Client: What stands out at this site on bacterial biotin carboxyl carrier protein, part of acetyl-CoA carboxylase, is the biotin-carrying lysine between two methionines.

The target sequence is: MGTFYAASAPDAAPFVQVGDHVKKGQTVCLMEAMKMMNEVQAPCDCVIEEILQEDGALVSFGEPLLRYREG

My starting nanobody is: QVQLQESGGGLVQAGGSLRLSCAASGTVSNIQLAGWYRQAPGKEREFVAAINRGGSTNYADSVKGRFTISRDNAKNTVYLQMNSLKPEDTAVYYCAVLGTDTGEGVIADYWGQGTQVTVSS

This is the structural model for those sequences.
Amino acid sequence: MGTFYAASAPDAAPFVQVGDHVKKGQTVCLMEAMKMMNEVQAPCDCVIEEILQEDGALVSFGEPLLRYREG
Amino acid sequence: QVQLQESGGGLVQAGGSLRLSCAASGTVSNIQLAGWYRQAPGKEREFVAAINRGGSTNYADSVKGRFTISRDNAKNTVYLQMNSLKPEDTAVYYCAVLGTDTGEGVIADYWGQGTQVTVSS
Repeated sequence: MGTFYAASAPDAAPFVQVGDHVKKGQTVCLMEAMKMMNEVQAPCDCVIEEILQEDGALVSFGEPLLRYREG
Repeated sequence: QVQLQESGGGLVQAGGSLRLSCAASGTVSNIQLAGWYRQAPGKEREFVAAINRGGSTNYADSVKGRFTISRDNAKNTVYLQMNSLKPEDTAVYYCAVLGTDTGEGVIADYWGQGTQVTVSS
């Protein structure tokens, strides 16, 4: 369980939008969880298909953050 | 569906040691953050330890110096070494990870079903 952030700051542009091509290692969101702030990175070169949480949302375990398609 | 499998729990005398393991299923990869929580009977689940992608760790004060979290990225496995165990460490220990289900193309938080640790006097 933690807090999802779509951008680095409240007034900053989102890290990604649906349809974006991202490279492996590119930051796609932040998660504040387990008393740590964590950059969540793309696992591969991929296209963002869905962003399943809103900025500032509290996310329960098992709830997805993003969906992607490799390529 | 992502599955986390905890193991290594059991009954141990005070002062003893146990090592917990948490293995992610074959479709889970790229563990971004992993950690352990525990829940004793009649108490709320509490944070125990965490380790991130870069190897930075965080521990609850009650376990600092006695417990060590580690990870083996090649095996997609997270460990909790518990030394100098006390009766108050008795609880169900839950593994939690933020990672990727490559079979579904999803990044999410996951957690396991727990493993019992019982420390006797």

Consultant: That is target Lys35, flanked by Met34 and Met36. Numbering runs sequentially along each chain, not by an antibody scheme. All structures and binding changes here are computed rather than measured. The binder's framework, CDR1 and CDR2 surround that turn, while CDR3 pairs its backbone with target Leu65, Leu66 and Tyr68.

Client: The first round is N52S in CDR2, where Asn52 rests against target Met36. What happens?

Consultant: Predicted binding is essentially unchanged, so the starting sequence remains the working design. Serine only grazes target Met36 and Asn38, suggesting the original contact contributes little.

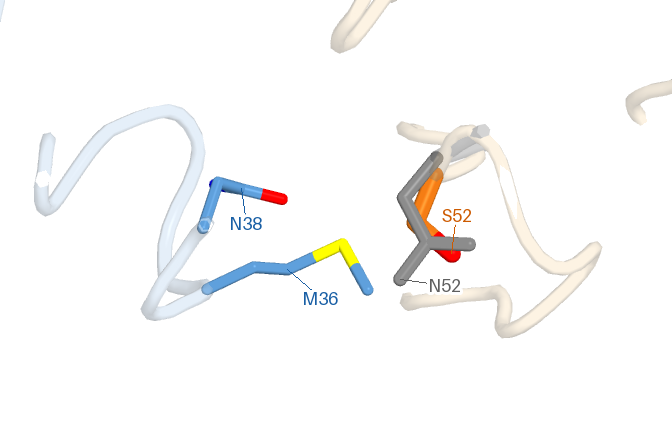
N52S is shown with the old side chain gray, the new one orange, and target Met36 and Asn38 blue. Here and below, any dashes link polar atoms that lie close in one sampled model; some don't hold up in repeat predictions, and the text doesn't count them.

Client: What about G99A in CDR3? Gly99 has no consistent contact with the target.

Consultant: The modelled interaction gets stronger, and the edit is kept. Alanine makes no lasting contact either, but binder Asn58 gains a hydrogen bond to target Lys35's backbone, and binder Ile107 meets target Leu66. Replacing flexible glycine may steady the loop.

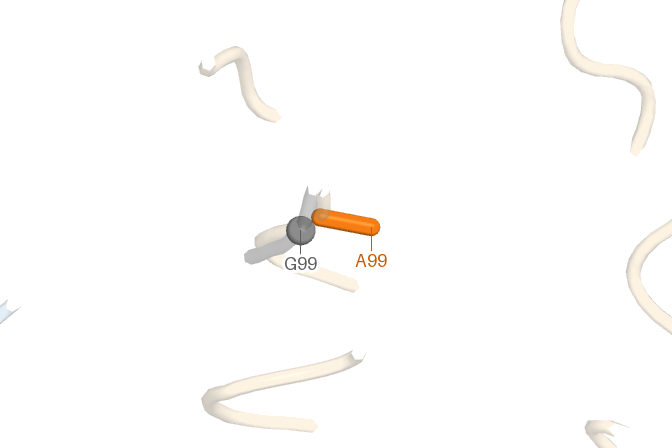
G99A is shown, with no target residue near enough to draw.

Client: And A108G+D109M? In CDR3, Ala108 touches target Pro64, while Asp109 contacts target Met1 and Phe61 and hydrogen-bonds to the Met1 and Gly62 backbones.

Consultant: Predicted binding is stronger, and both join the working design. Gly108 only skims the target. Met109 lies against target Met31 and Phe61, with backbone bonds to Gly62 and Glu63. Methionine plausibly suits this greasy patch better than a charge, though this round cannot separate the edits.

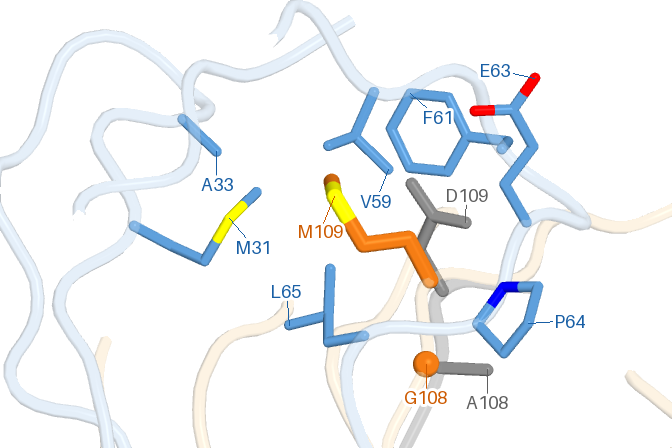
A108G+D109M is shown near target Met31, Phe61, Glu63 and Pro64.

Client: How does L98F fare? Leu98, in CDR3, sits against target Met31 and Val40.

Consultant: The modelled interaction gets much weaker, so leucine stays. Phenylalanine keeps both contacts and adds target Leu65, but binder Arg53 loses its bond to target Glu39. The ring probably pushes neighboring parts of the interface out of position.

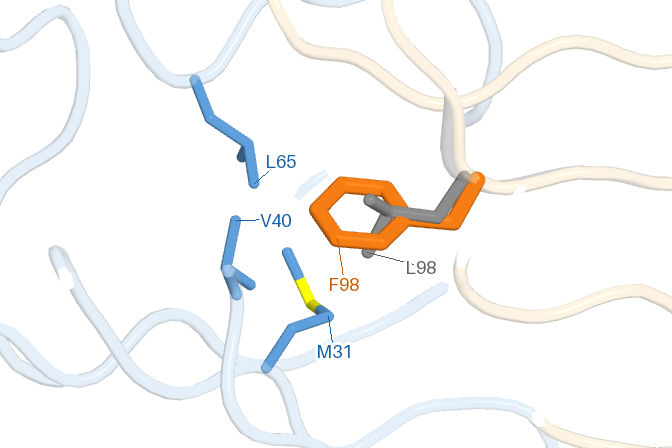
L98F is shown with target Met31, Val40 and Leu65.

Client: R53E reverses a CDR2 charge. Arg53 bonds to target Glu39's backbone and touches Gln41.

Consultant: It is predicted to be tolerated, but is not adopted. Glutamate loses the bond and just brushes target Gln41, so the arginine's contacts seem dispensable.

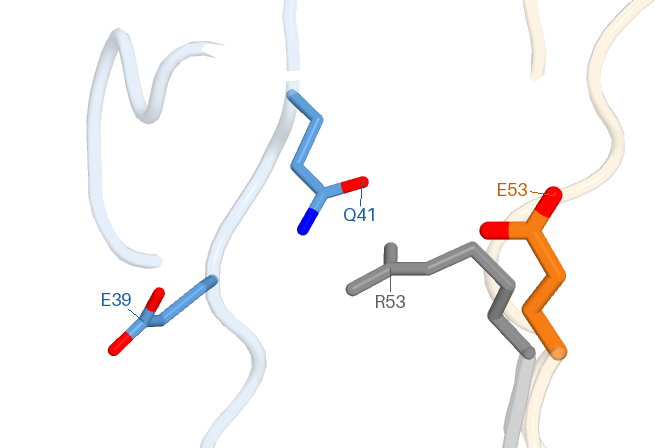
R53E is shown with target Glu39 and Gln41.

Client: In CDR1, Asn30 leans on target Pro43. What does N30M do?

Consultant: Predicted binding holds level, and Asn30 stays. Methionine spreads across target Gln41, Ala42 and Pro43, while binder Arg53 loses its backbone hydrogen bond. Extra coverage here apparently adds little.

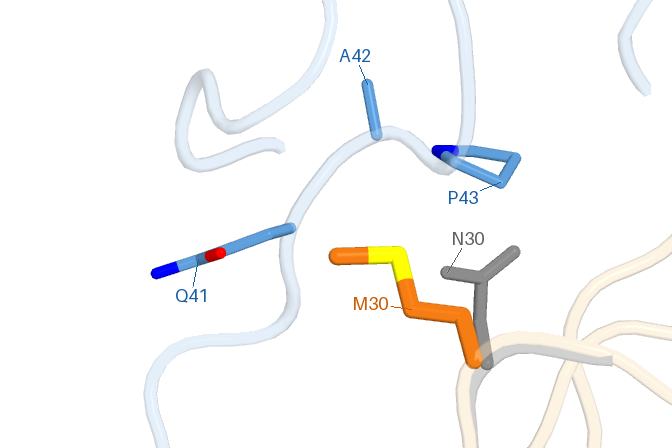
N30M is shown beside target Gln41, Ala42 and Pro43.

Client: Next is L98P+G105Q in CDR3. Leu98 contacts target Met31 and Val40, and Gly105 pairs backbones with target Tyr68.

Consultant: The pair is predicted to be severely damaging and is dropped. Gln105 keeps the pairing and adds a bond to target Glu70's backbone, but Pro98 loses hold of the target. Proline may leave a hollow and distort the loop, although neither edit is isolated.

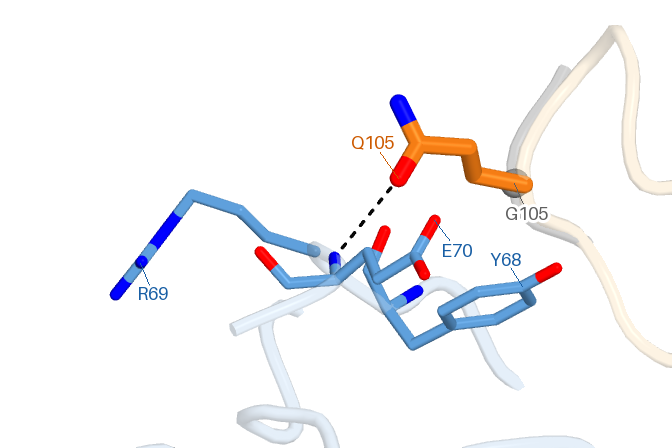
G105Q is shown with target Tyr68, Arg69 and Glu70.

Client: What of N58I+I107S? Asn58 bonds to target Lys35's backbone and touches Met36. Ile107 contacts target Val40 and Leu66 within the backbone pairing.

Consultant: The modelled interaction is about as strong, and neither is kept. Ile58 rests on target Lys35 and Met36. Ser107 preserves the pairing and hydrogen-bonds to target Tyr68, while binder Asn30 and Gln32 lose contacts. Gains and losses may cancel.

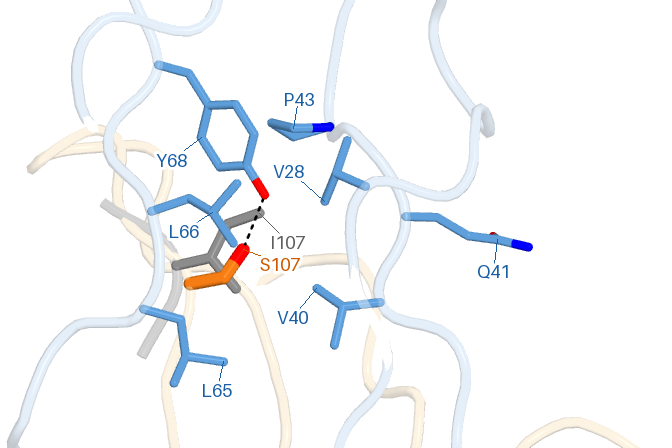
I107S is shown among target Val40, Leu65, Leu66 and Tyr68.

Client: And Q32G? Gln32, in CDR1, lies against target Val40 and Gln41, bonding to the latter's backbone.

Consultant: Predicted binding is weaker, so glutamine remains. Glycine holds no contact, and binder Arg53 and Asn58 lose their hydrogen bonds too. The glutamine likely helps seat the binder along this target strand.

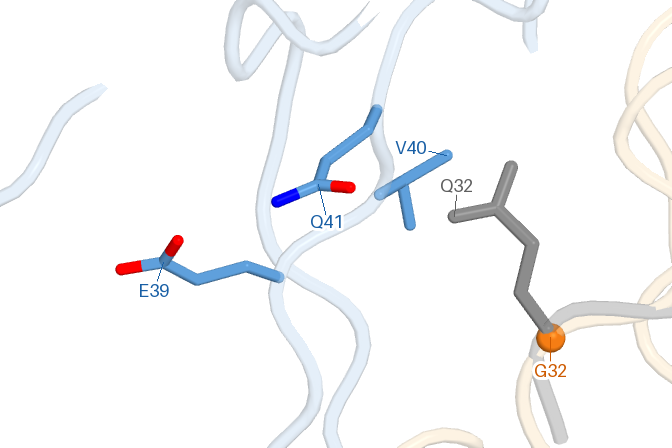
Q32G is shown with target Glu39, Val40 and Gln41.

Client: Also in CDR1 is L33I+G35D. Leu33 touches target Ala33, Met34 and Asn38, and binder Gly35 grazes target Met34.

Consultant: The modelled interaction gets weaker, and both are discarded. Ile33 retains only target Asn38, Asp35 finds no steady partner, and binder Ala50 loses target Met34. Altered branching, a charge near that methionine, or both could be responsible.

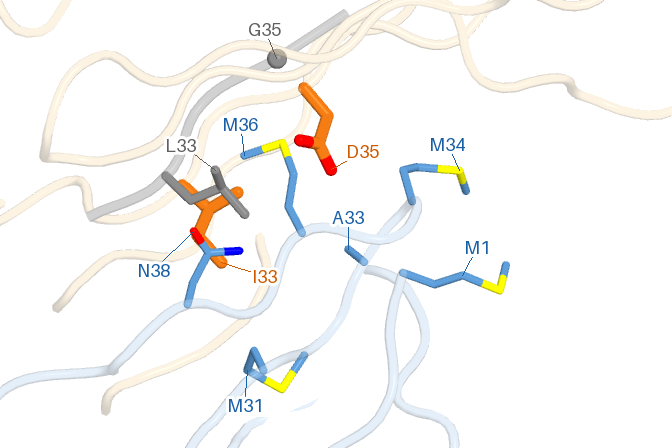
L33I+G35D is shown near target Ala33, Met34 and Asn38.

Client: What does G105V do, where the glycine pairs with target Tyr68's backbone?

Consultant: It is predicted to be tolerated, leaving the working design as it is. Valine keeps the bond and also leans on that tyrosine. The position seems to have room for a side chain without needing one.

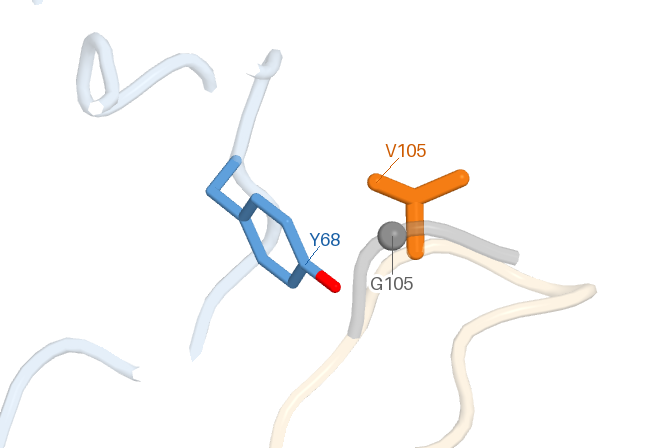
G105V is shown beside target Tyr68.

Client: How about N58W+A96F? Asn58 engages target Lys35 and Met36, and Ala96, at the base of CDR3, touches target Phe61.

Consultant: Predicted binding is far weaker, so neither carries forward. Trp58 touches target Met36 without the Lys35 bond, and Phe96 still meets target Phe61. Binder Leu33 and Tyr37 both lose target Met34, suggesting that one or both rings wedge the surfaces apart.

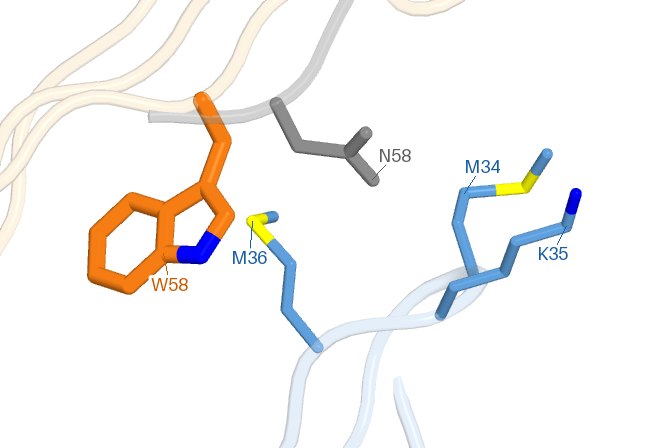
N58W is shown with target Met34, Lys35 and Met36.

Client: Binder Gly108 only skims target Glu63, Pro64 and Leu65. What happens with G108Y?

Consultant: This is predicted to be very damaging and is rejected. Tyrosine presses on target Gly62 and Pro64, while binder Tyr37 loses target Phe61. The ring is probably too large where the backbones run close together.

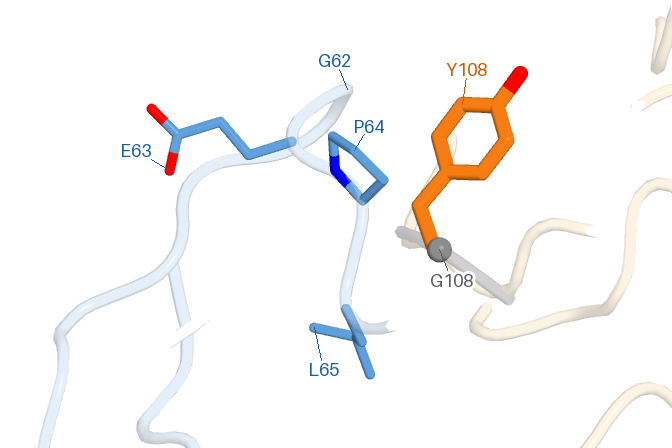
G108Y is shown with target Gly62, Glu63, Pro64 and Leu65.

Client: And G108A, returning that lightly touching glycine to alanine?

Consultant: The modelled interaction gets stronger, and alanine enters the working design. It only brushes target Glu63 and Pro64, while binder Ala96 gains target Met34. Binder Tyr37 loses target Phe61 here too, so that loss alone cannot explain the previous round. The contacts give no clear reason, but a methyl group may restrain the backbone without crowding it.

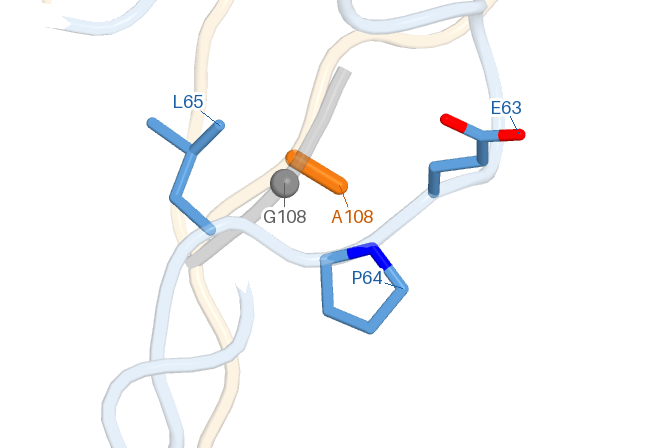
G108A is shown with target Glu63, Pro64 and Leu65.

Client: What about N30Y, where Asn30 still rests on target Pro43?

Consultant: Predicted binding scarcely moves, and the edit is left out. Tyrosine reaches target Lys24, Gln41 and Pro43 and hydrogen-bonds to Gln41. As with methionine, more contact here seems to bring no benefit.

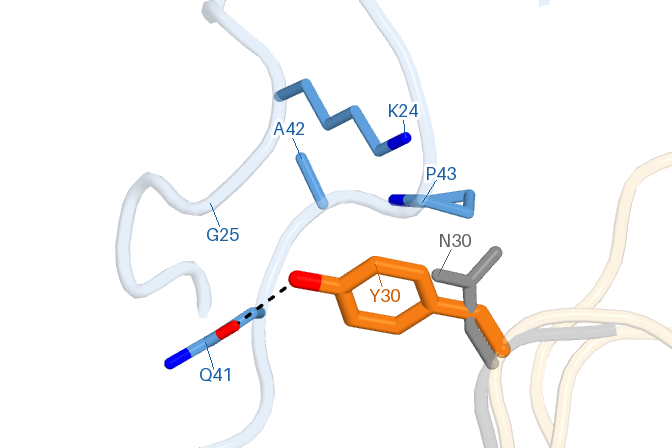
N30Y is shown near target Lys24, Gln41 and Pro43.

Client: And A96Y? Ala96 now touches target Met34 and Phe61.

Consultant: Predicted binding is much weaker, so alanine stays. Tyrosine has the same partners, but binder Met109 loses target Met1. Crowding is the likely cause, which would also fit the round containing A96F.

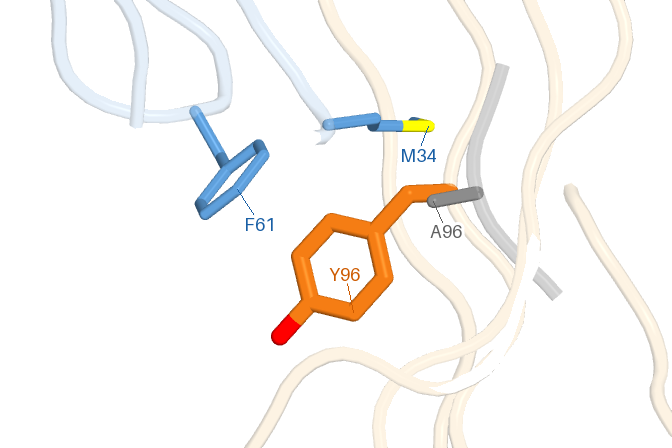
A96Y is shown with target Met34 and Phe61.

Client: Which design comes out best overall?

Consultant: The one carrying G99A+D109M, with a confidently modelled interface and far stronger predicted binding than the start. Because position 108 is alanine again, its advantage over G99A alone belongs to D109M.

Its sequence is: QVQLQESGGGLVQAGGSLRLSCAASGTVSNIQLAGWYRQAPGKEREFVAAINRGGSTNYADSVKGRFTISRDNAKNTVYLQMNSLKPEDTAVYYCAVLATDTGEGVIAMYWGQGTQVTVSS

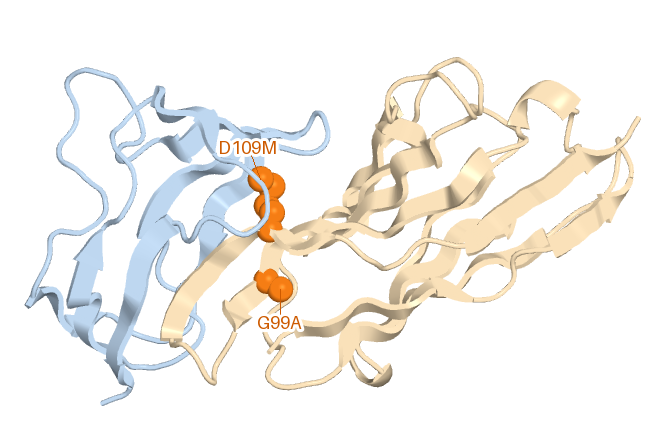
The whole final complex is shown with the target pale blue, the binder pale orange, and the G99A and D109M side chains as orange spheres.

Client: So what does this target want from a binder?

Consultant: The predictions favor close-fitting nonpolar side chains around its methionines. Binder Leu33, Tyr37, Phe47 and Ala50 surround target Met34, binder Leu98 covers target Met31, and methionine suits position 109 better than aspartate, reaching target Met1, Met31 and Phe61. They also favor keeping binder Gln32 against target Val40 and Gln41, with CDR3 paired to the target backbone through positions 105, 107 and 109, and alanine rather than glycine at 99 and 108.

The edits at binder positions 30, 52 and 53, and valine at 105, make little predicted difference. Avoid aromatic bulk at 96, 98 and 108, and avoid removing the side chain at 32. Proline at 98, isoleucine at 33, aspartate at 35 and tryptophan at 58 are also suspect, though each appears only in a pair.